# Side-chain changes in a minibinder against an Oceanibaculum DUF3168 protein

The target is a DUF3168 domain-containing protein from Oceanibaculum, and the sequence used may be one domain of it.

Target sequence: MEQALAAWLLAQLPVAAILGARLYPLVLPQEGQLPAATYQRIGADIEYDLDGPAGLERPLVQIDCWGSSFADARGLAGAIRDALHGYAGPMGDVTVQRIIIEREADEYEAETQLYRCGADYRISVST

The binder is a helical miniprotein of 87 residues.

Starting binder sequence: GLFKKFKKRLKKFLKDAEEGKIDKEKVEEMIKAFFDEEDAEELLEEYEELIEKFGNPEEAAKIIANLIIIRFLKKKGDEDDFKEFLQ

Computed backbone of the complex, before any changes:
């Protein structure tokens, strides 16, 4: 799921215009260019798999957008939100039924001196 | 002019990539035809990295098509050309 999401985002020209190919699993590379984004699956609720319709999954994917300024991080996060909001259709080998944003949080990380605009996307998919 | 021909070829390349009609050789040919040696080498490296990451040259072609467009417009186009292409 996550890899299909990553490829799908990079194929969206408005997202790629800001992000380039700087979308990484879990952590940013050292000395990489900004703005950039990280993604990770943060929820796999076994209860949904057992109690839901056959073939339906609802992974929760955290996408963090990193920038040297708040405007850069926020701009990237906005482009990603605009691409994902309301999307239903193919994504790699799965079909997206619905995408819900469950959480958004903006922070400044003093240790790295980077702004982070994060969002948790609940993605309902069927195989 | 030359910009019109380049834009036409880029739109066809993007369409072919979306339809899964682009092989590795066509991607490399496009990159070498429109960029100098330094830019072409960088784009070819990015393409190879995308193939490794996603394990599929056709999926990588969709992504590299966007990077080709962005790099060309940043070097040769202006903001109005970029906005027009996004439509």
């Amino acid at each position: 799921m996550e890899q299909a999401l990553a490829a799908w985002l990079l194929a969206q020209l408005p997202v790629a215009a800001i992000l380039g190919a700087r979308l990484y699993p879990l952590v940013l590379p050292q000395e990489g260019q900004l703005p950039a984004a990280t993604y990770q699956r943060i929820g796999a609720d076994i209860e949904y798999d057992l109690d839901g319709p056959a073939g339906l999954e609802r992974p929760l994917v955290q996408i963090d957008c990193w920038g040297s300024s708040f405007a850069d991080a926020r701009g990237l996060a906005g482009a990603i939100r605009d691409a994902l909001h309301g999307y239903a259709g193919p994504m790699g080998d799965v079909t997206v039924q619905r995408i819900i944003i469950e959480r958004e949080a903006d922070e400044y990380e003093a240790e790295t001196q980077l702004y982070r605009c994060g969002a948790d996307y609940r993605i309902s998919v069927s195989t | 002019g030359l910009f019109k021909k380049f834009k036409k070829r880029l739109k066809k390349f993007l369409k072919d990539a979306e339809e899964g009609k682009i092989d590795k050789e066509k991607v490399e040919e496009m990159i070498k035809a429109f960029f100098d040696e330094e830019d072409a080498e960088e784009l070819l490296e990015e393409y190879e990295e995308l193939i490794e990451k996603f394990g599929n040259p056709e999926e990588a072609a969709k992504i590299i098509a966007n990077l080709i467009i962005i790099r060309f417009l940043k070097k040769k186009g202006d903001e109005d050309d970029f906005k027009e292409f996004l439509q």

The site on the target comprises helical residues between Q3 and A17, loop residues Q12, G20 and A21, and strand residues P25 and Y39. All structures and outcomes here come from a computational model that assesses predicted interfaces, and none is measured. Each variant is built on and compared with the parent, the best design up to that point.

## 1. E59R and I70M

Both changes lie in binder helix 4, where E59 rests against target A7 and I70 against target L13, A16 and A17. The variant scores below the parent in the model and is set aside. It has no reliably predicted binding mode. A long, charged arginine or a flexible methionine may fit this nonpolar surface poorly, but their effects cannot be separated.

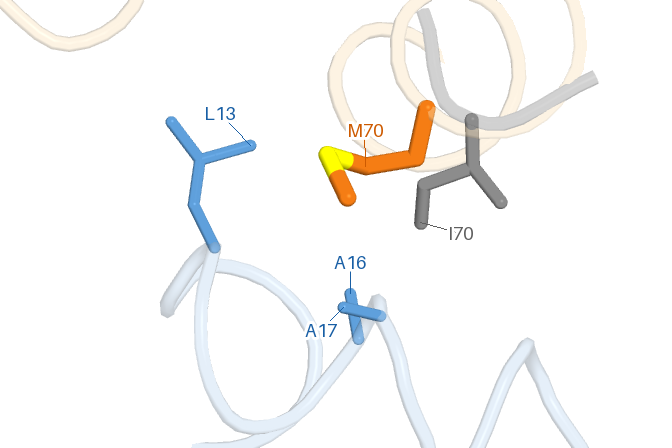
I70M beside target L13, A16 and A17, with the old side chain gray, the new one orange and target residues blue. Only one of the repeated predictions is pictured each time, with dashes for its possible hydrogen bonds; the text counts only contacts that most of the models share.

## 2. L86F

Binder L86, in helix 5, lies against target L13. With phenylalanine here, predicted affinity falls, and leucine stays. The model cannot place the variant with confidence. Both side chains are hydrophobic, so the likely difficulty is the size or flat shape of the ring.

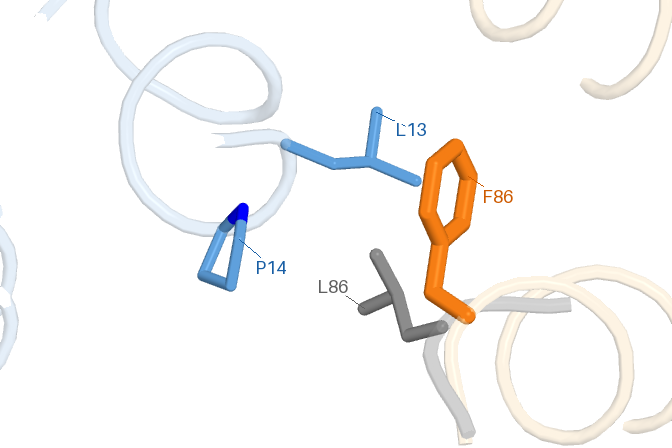
L86F, overlaid on the parent's pose, near target L13 and P14.

## 3. F54I

F54, in binder helix 3, covers target Q3, A6, A7 and L10. The isoleucine variant is expected to be a weaker binder and is dropped. Its position on the target is uncertain. Alanines leave a shallow surface that a broad ring can cover, and a smaller, branched side chain probably covers less of it.

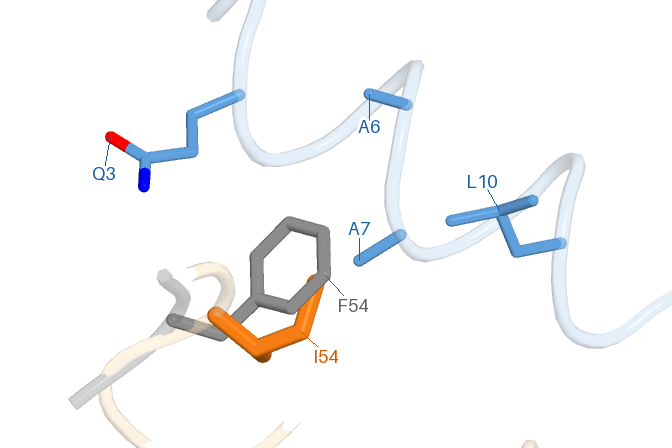
F54I with target Q3, A6, A7 and L10.

## 4. L67Y and I70Y

In binder helix 4, L67 sits against target G20, and I70 meets target L13, A16 and A17. The double tyrosine variant underperforms by a wide margin in silico and is discarded. No dependable complex emerges. Glycine and alanine let a helix approach closely, and either large ring could obstruct that approach.

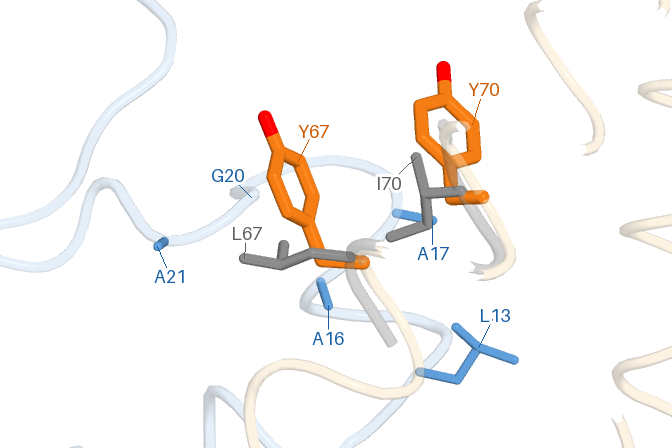
I70Y and L67Y, overlaid on the parent's pose, with target L13, A16, A17, G20 and A21.

## 5. F54Y, I63V and F82M

Binder F54 spans target Q3, A6, A7 and L10, I63 in helix 4 touches target A7 and L10, and F82 in helix 5 touches target A17. The modelled interface deteriorates sharply, so the parent stands. The docking is unresolved. An added hydroxyl, a shortened side chain and a lost ring are each modest alterations, but any or all could loosen the nonpolar packing.

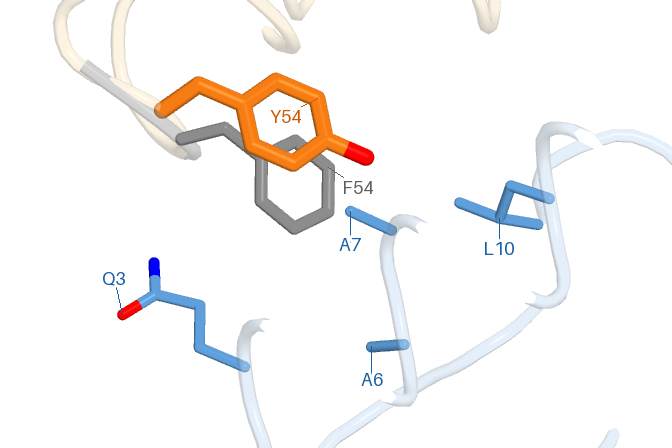
F54Y, overlaid on the parent's pose, facing target Q3, A6, A7 and L10.

## 6. K53P

K53, in binder helix 3, hydrogen-bonds to target Q3 through its backbone and also bonds to the backbone of target L23. Predicted affinity falls steeply with proline, which is not kept. The model gives no trustworthy arrangement of the chains. Proline restricts the backbone and lacks an amide hydrogen, so it may distort the helix, disturbing both the Q3 bond and the neighbouring binder F54.

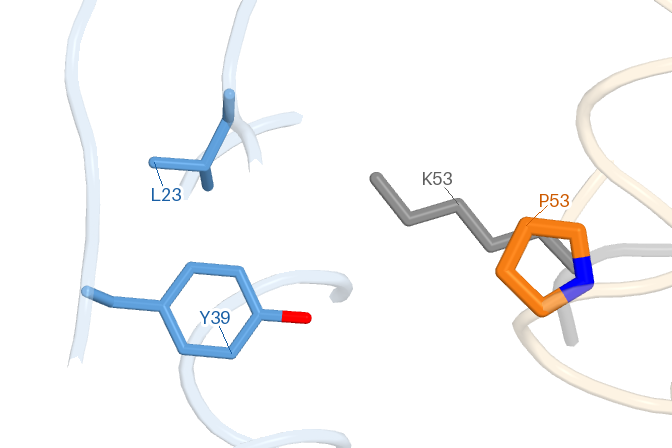
K53P near target L23 and Y39.

## 7. L67H and L86P

Binder L67 contacts target G20, while binder L86 contacts target L13. In the model this variant scores far below the parent, and both leucines remain. Its contacts cannot be assigned reliably. Histidine brings polarity to a close nonpolar contact, and proline may fray the end of helix 5; either could account for the result.

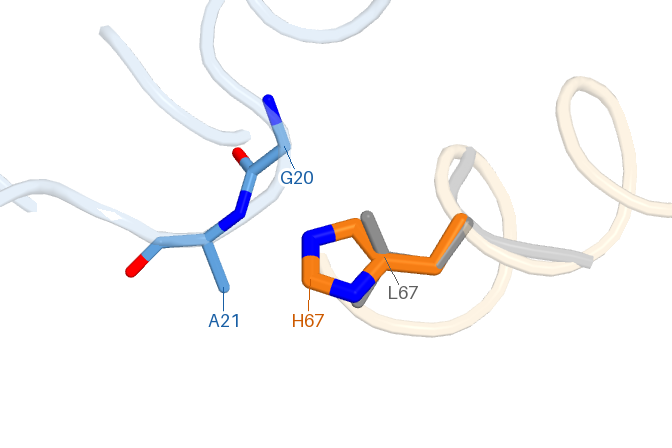
L67H, overlaid on the parent's pose, beside target G20 and A21.

## 8. F54E, E59Q and I70T

Binder F54 and E59 share target A7, with F54 also reaching target Q3, A6 and L10, and binder I70 covers target L13, A16 and A17. A much weaker binder is expected, and the changes are abandoned. The variant finds no well-defined placement. Replacing hydrophobic side chains with charged or polar ones at both ends of the site is a plausible cause, though no single change is isolated.

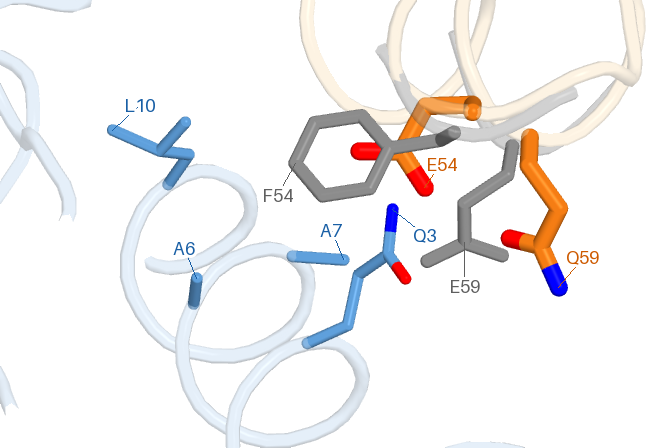
F54E and E59Q, overlaid on the parent's pose, with target Q3, A6, A7 and L10.

## 9. K53F, E79L and F82L

Binder K53 hydrogen-bonds to target Q3 and L23. In binder helix 5, E79 has no persistent target contact and F82 lies on target A17. The variant underperforms in silico, leaving the parent in place. Its predicted geometry is too uncertain to interpret. Leucine may fill the space of F82 poorly, but the other changes could also contribute.

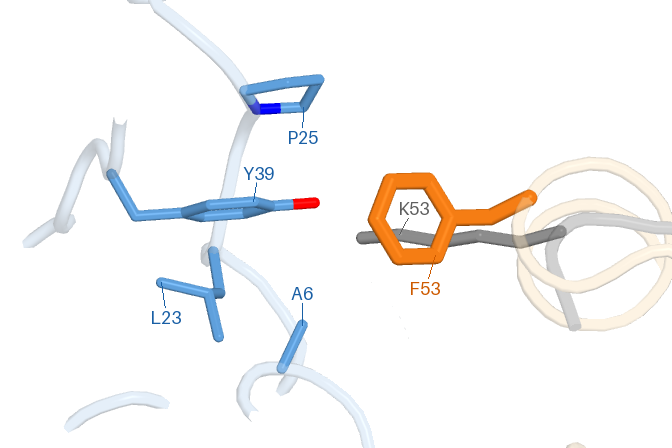
K53F among target A6, L23, P25 and Y39.

## 10. E18Q

E18, in binder helix 1, makes no lasting contact with the target. With glutamine, predicted affinity rises, and this variant becomes the parent. Q18 hydrogen-bonds to the backbone of target A11. Binder K62 also gains contact with target A11, and binder F82 with target L13. Unlike a carboxylate, the glutamine amide can donate a hydrogen bond to a backbone carbonyl, which probably helps seat the binder.

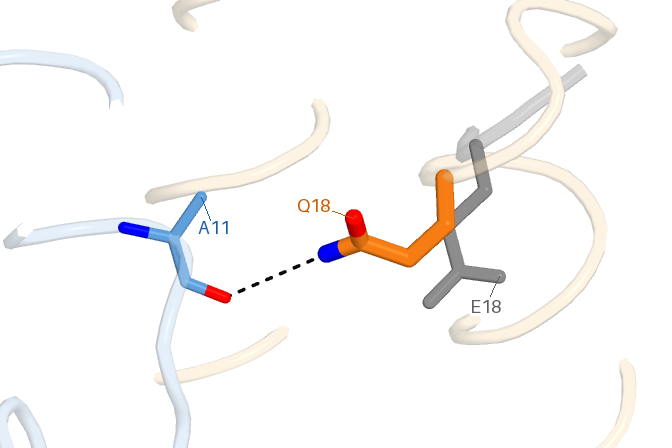
E18Q beside target A11.

## 11. F54E, I63E and F82I

Binder F54 and I63 both lie on target A7 and L10, with F54 extending to target Q3 and A6. Binder F82 now touches target L13 as well as A17. The variant scores well below the parent in the model and is rejected. No credible binding mode is obtained. Burying carboxylates against alanine and leucine is likely to be costly, and the lost ring at 82 may add to that cost.

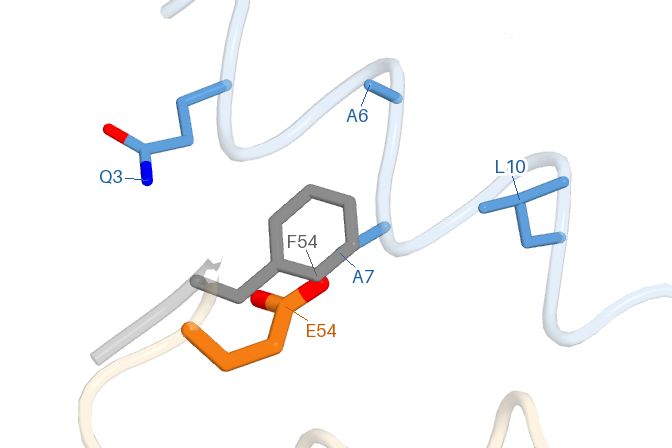
F54E, overlaid on the parent's pose, against target Q3, A6, A7 and L10.

## 12. K53R, I63V and F82Q

Binder K53 bonds to target Q3 and L23, binder I63 meets target A7 and L10, and binder F82 meets target L13 and A17. The modelled interface deteriorates greatly, and none of the changes is retained. The binder's orientation is left in doubt. Arginine preserves the charge at 53, so reduced hydrophobic packing at 63 and 82 is a reasonable, unproven explanation.

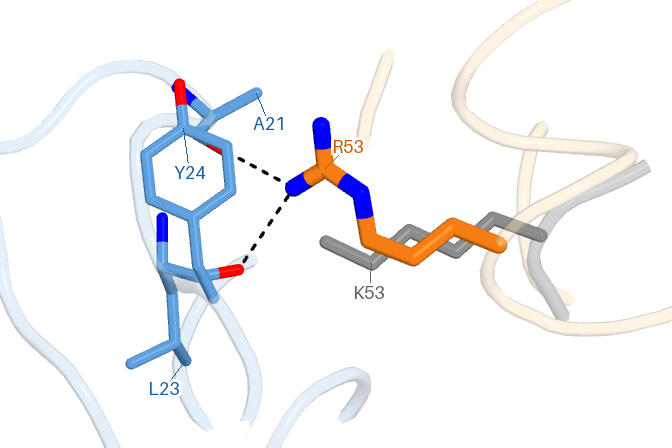
K53R near target A21, L23 and Y24.

## 13. E59V and D78S

In this parent, binder E59 only grazes target A7, and D78, in a binder loop, has no regular target contact. The variant outperforms the parent in silico and replaces it. V59 still just brushes target A7, S78 makes no steady contact, and binder K62 loses its contact with target A11. These contacts do not explain the gain. Both changes remove a negative charge, which may matter.

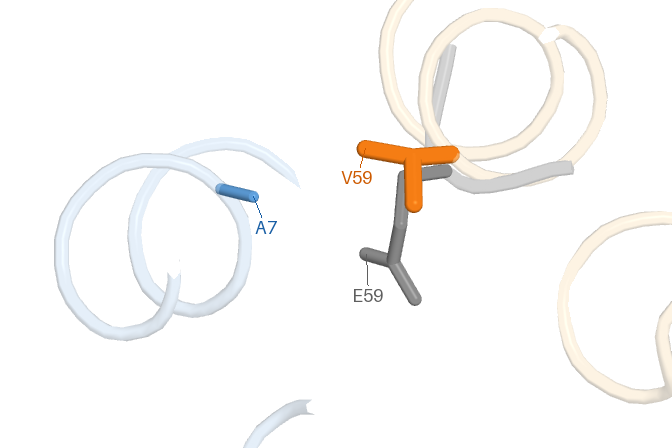
E59V next to target A7.

## 14. K4E and K53F

K4, in binder helix 1, does not engage the target consistently, while binder K53 bonds to target Q3 and the backbone of target L23. This variant is expected to be a stronger binder, and both changes carry forward. E4 forms no stable contact. F53 keeps the backbone bond to Q3 and trades the L23 bond for packing against target P25.

Aromatic rings pack well against proline, making this a likely source of the gain, although K4E may contribute. The result also suggests that the loss in variant 9 arose from its other changes or its different parent.

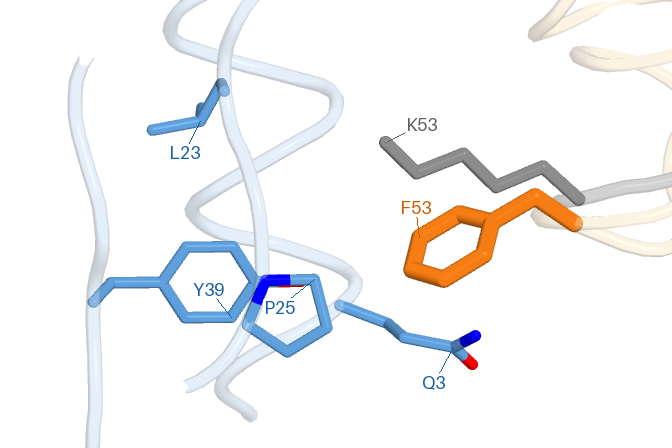
K53F with target Q3, L23, P25 and Y39.

## 15. I68M

I68 lies in binder helix 4 without any sustained target contact. Predicted affinity falls with methionine, so the parent is unchanged. M68 likewise makes no steady contact, but nearby binder I70 loses its packing on target L13. The effect appears indirect, perhaps a small shift of helix 4 that depends on the surrounding binder residues.

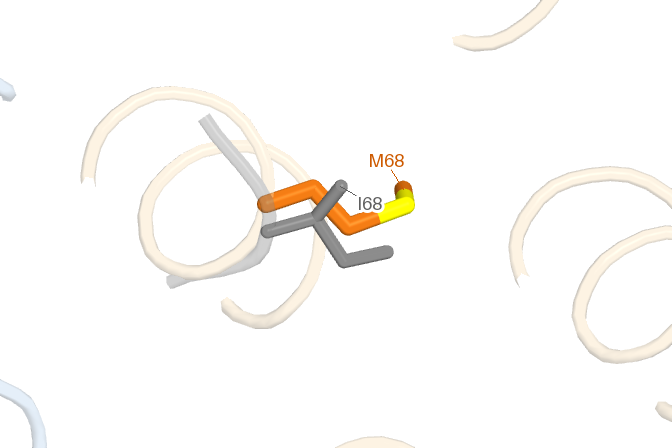
I68M, with no target residue close enough to be drawn.

## 16. L14K, Y47F and I68M

L14, in binder helix 1, lightly touches target L13, whereas Y47 in helix 3 and I68 in helix 4 have no consistent target contact. The modelled interface improves, and the variant becomes the parent with all three changes. K14 skims target A11 and L13, while F47 and M68 remain without steady contacts. Binder I69 now packs against target L13.

Because I68M alone is unfavourable in the model, the gain probably requires L14K, Y47F or both. Repacking within the binder may bring helix 4 into better contact with the target.

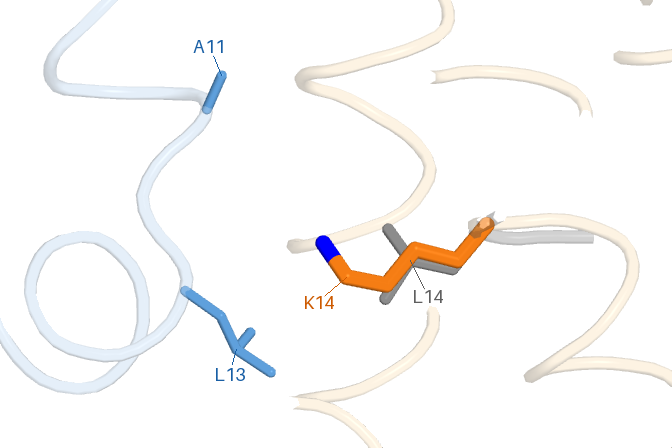
L14K near target A11 and L13.

## 17. E45K, F53R and E58N

Binder F53 lies against target Q3 and P25 and makes a backbone bond to Q3. E45 in helix 3 and E58 in helix 4 have no enduring target contacts. The variant scores below the parent in the model and is not adopted.

R53 retains the Q3 bond and bonds to the backbone of target L23, as lysine did, but gives up the ring's packing. K45 and N58 gain no contacts, and binder I70 and F85 both lose target L13. The pattern fits a preference for a ring at 53, though the other changes may share responsibility.

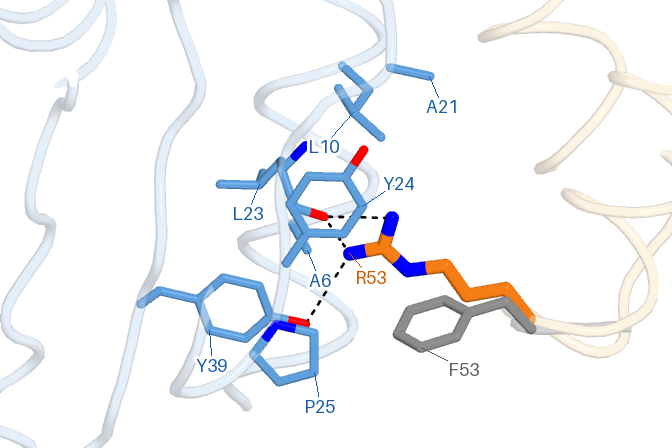
F53R among target A6, L10, A21, L23, Y24, P25 and Y39.

## 18. F82W

Binder F82 packs against target L13 and A17. The tryptophan variant is expected to be a far weaker binder, and phenylalanine stays. W82 keeps the contact with A17 but loses L13. The larger indole probably cannot sit as the phenyl ring does. Variants with methionine, leucine, isoleucine or glutamine here also underperform in silico, though each includes other changes.

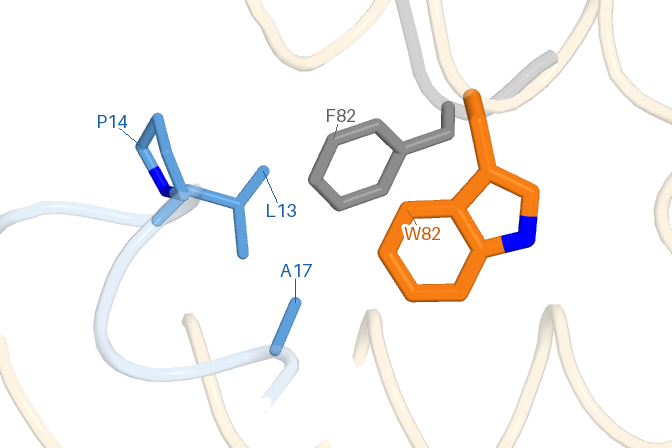
F82W with target L13, P14 and A17.

## The final design and what the target favors

The best design overall is variant 16, which scores far above the start in the model and has a confidently predicted interface. It carries K4E, L14K, E18Q, Y47F, K53F, E59V, I68M and D78S.

Final binder sequence: GLFEKFKKRLKKFKKDAQEGKIDKEKVEEMIKAFFDEEDAEELLEEFEELIEFFGNPEVAAKIIANLMIIRFLKKKGSEDDFKEFLQ

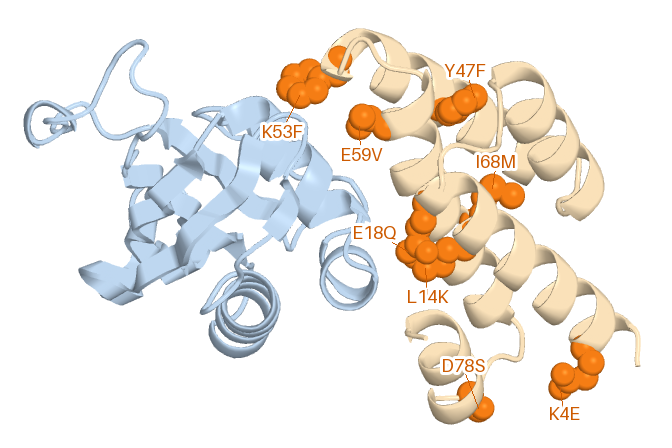
The final complex, with the target pale blue, the binder pale orange and side chains that differ from the start as orange spheres.

The predictions favor closely fitted hydrophobic side chains, supported by hydrogen bonds involving the backbone. At one end of the site, binder F53 packs on target Q3 and P25 while bonding to Q3. Binder F54 covers target A6, A7 and L10, and binder I63 also meets L10. Phenylalanine is preferred at 53 and 54, and isoleucine is retained at 63.

In the middle, binder N66 bonds to the backbone of target L10 and A11 and touches target L13 and A16. Its amide suits this role, though no substitution tests it. Binder L67 provides an aliphatic contact with target G20. Glutamine is favored over glutamate at binder position 18, although its bond to target A11 is not among the final design's listed contacts.

At the other end, target L13 is surrounded by binder I69, I70, F82, F85 and L86. I70 also covers target A16 and A17, F82 reaches A17, and L86 reaches target P14. The predictions favor branched aliphatic side chains at 70 and 86 and a phenyl ring at 82, and several variants with lower predicted affinity lose contact with L13.

The clearest changes to avoid, each computed alone, are proline at 53, isoleucine at 54, tryptophan at 82 and phenylalanine at 86. Combined changes also argue against charged or polar residues at 54, 63, 67, 70 and 82, and against large rings at 67 and 70. Changes away from the interface are best judged in context, as the two outcomes with I68M show.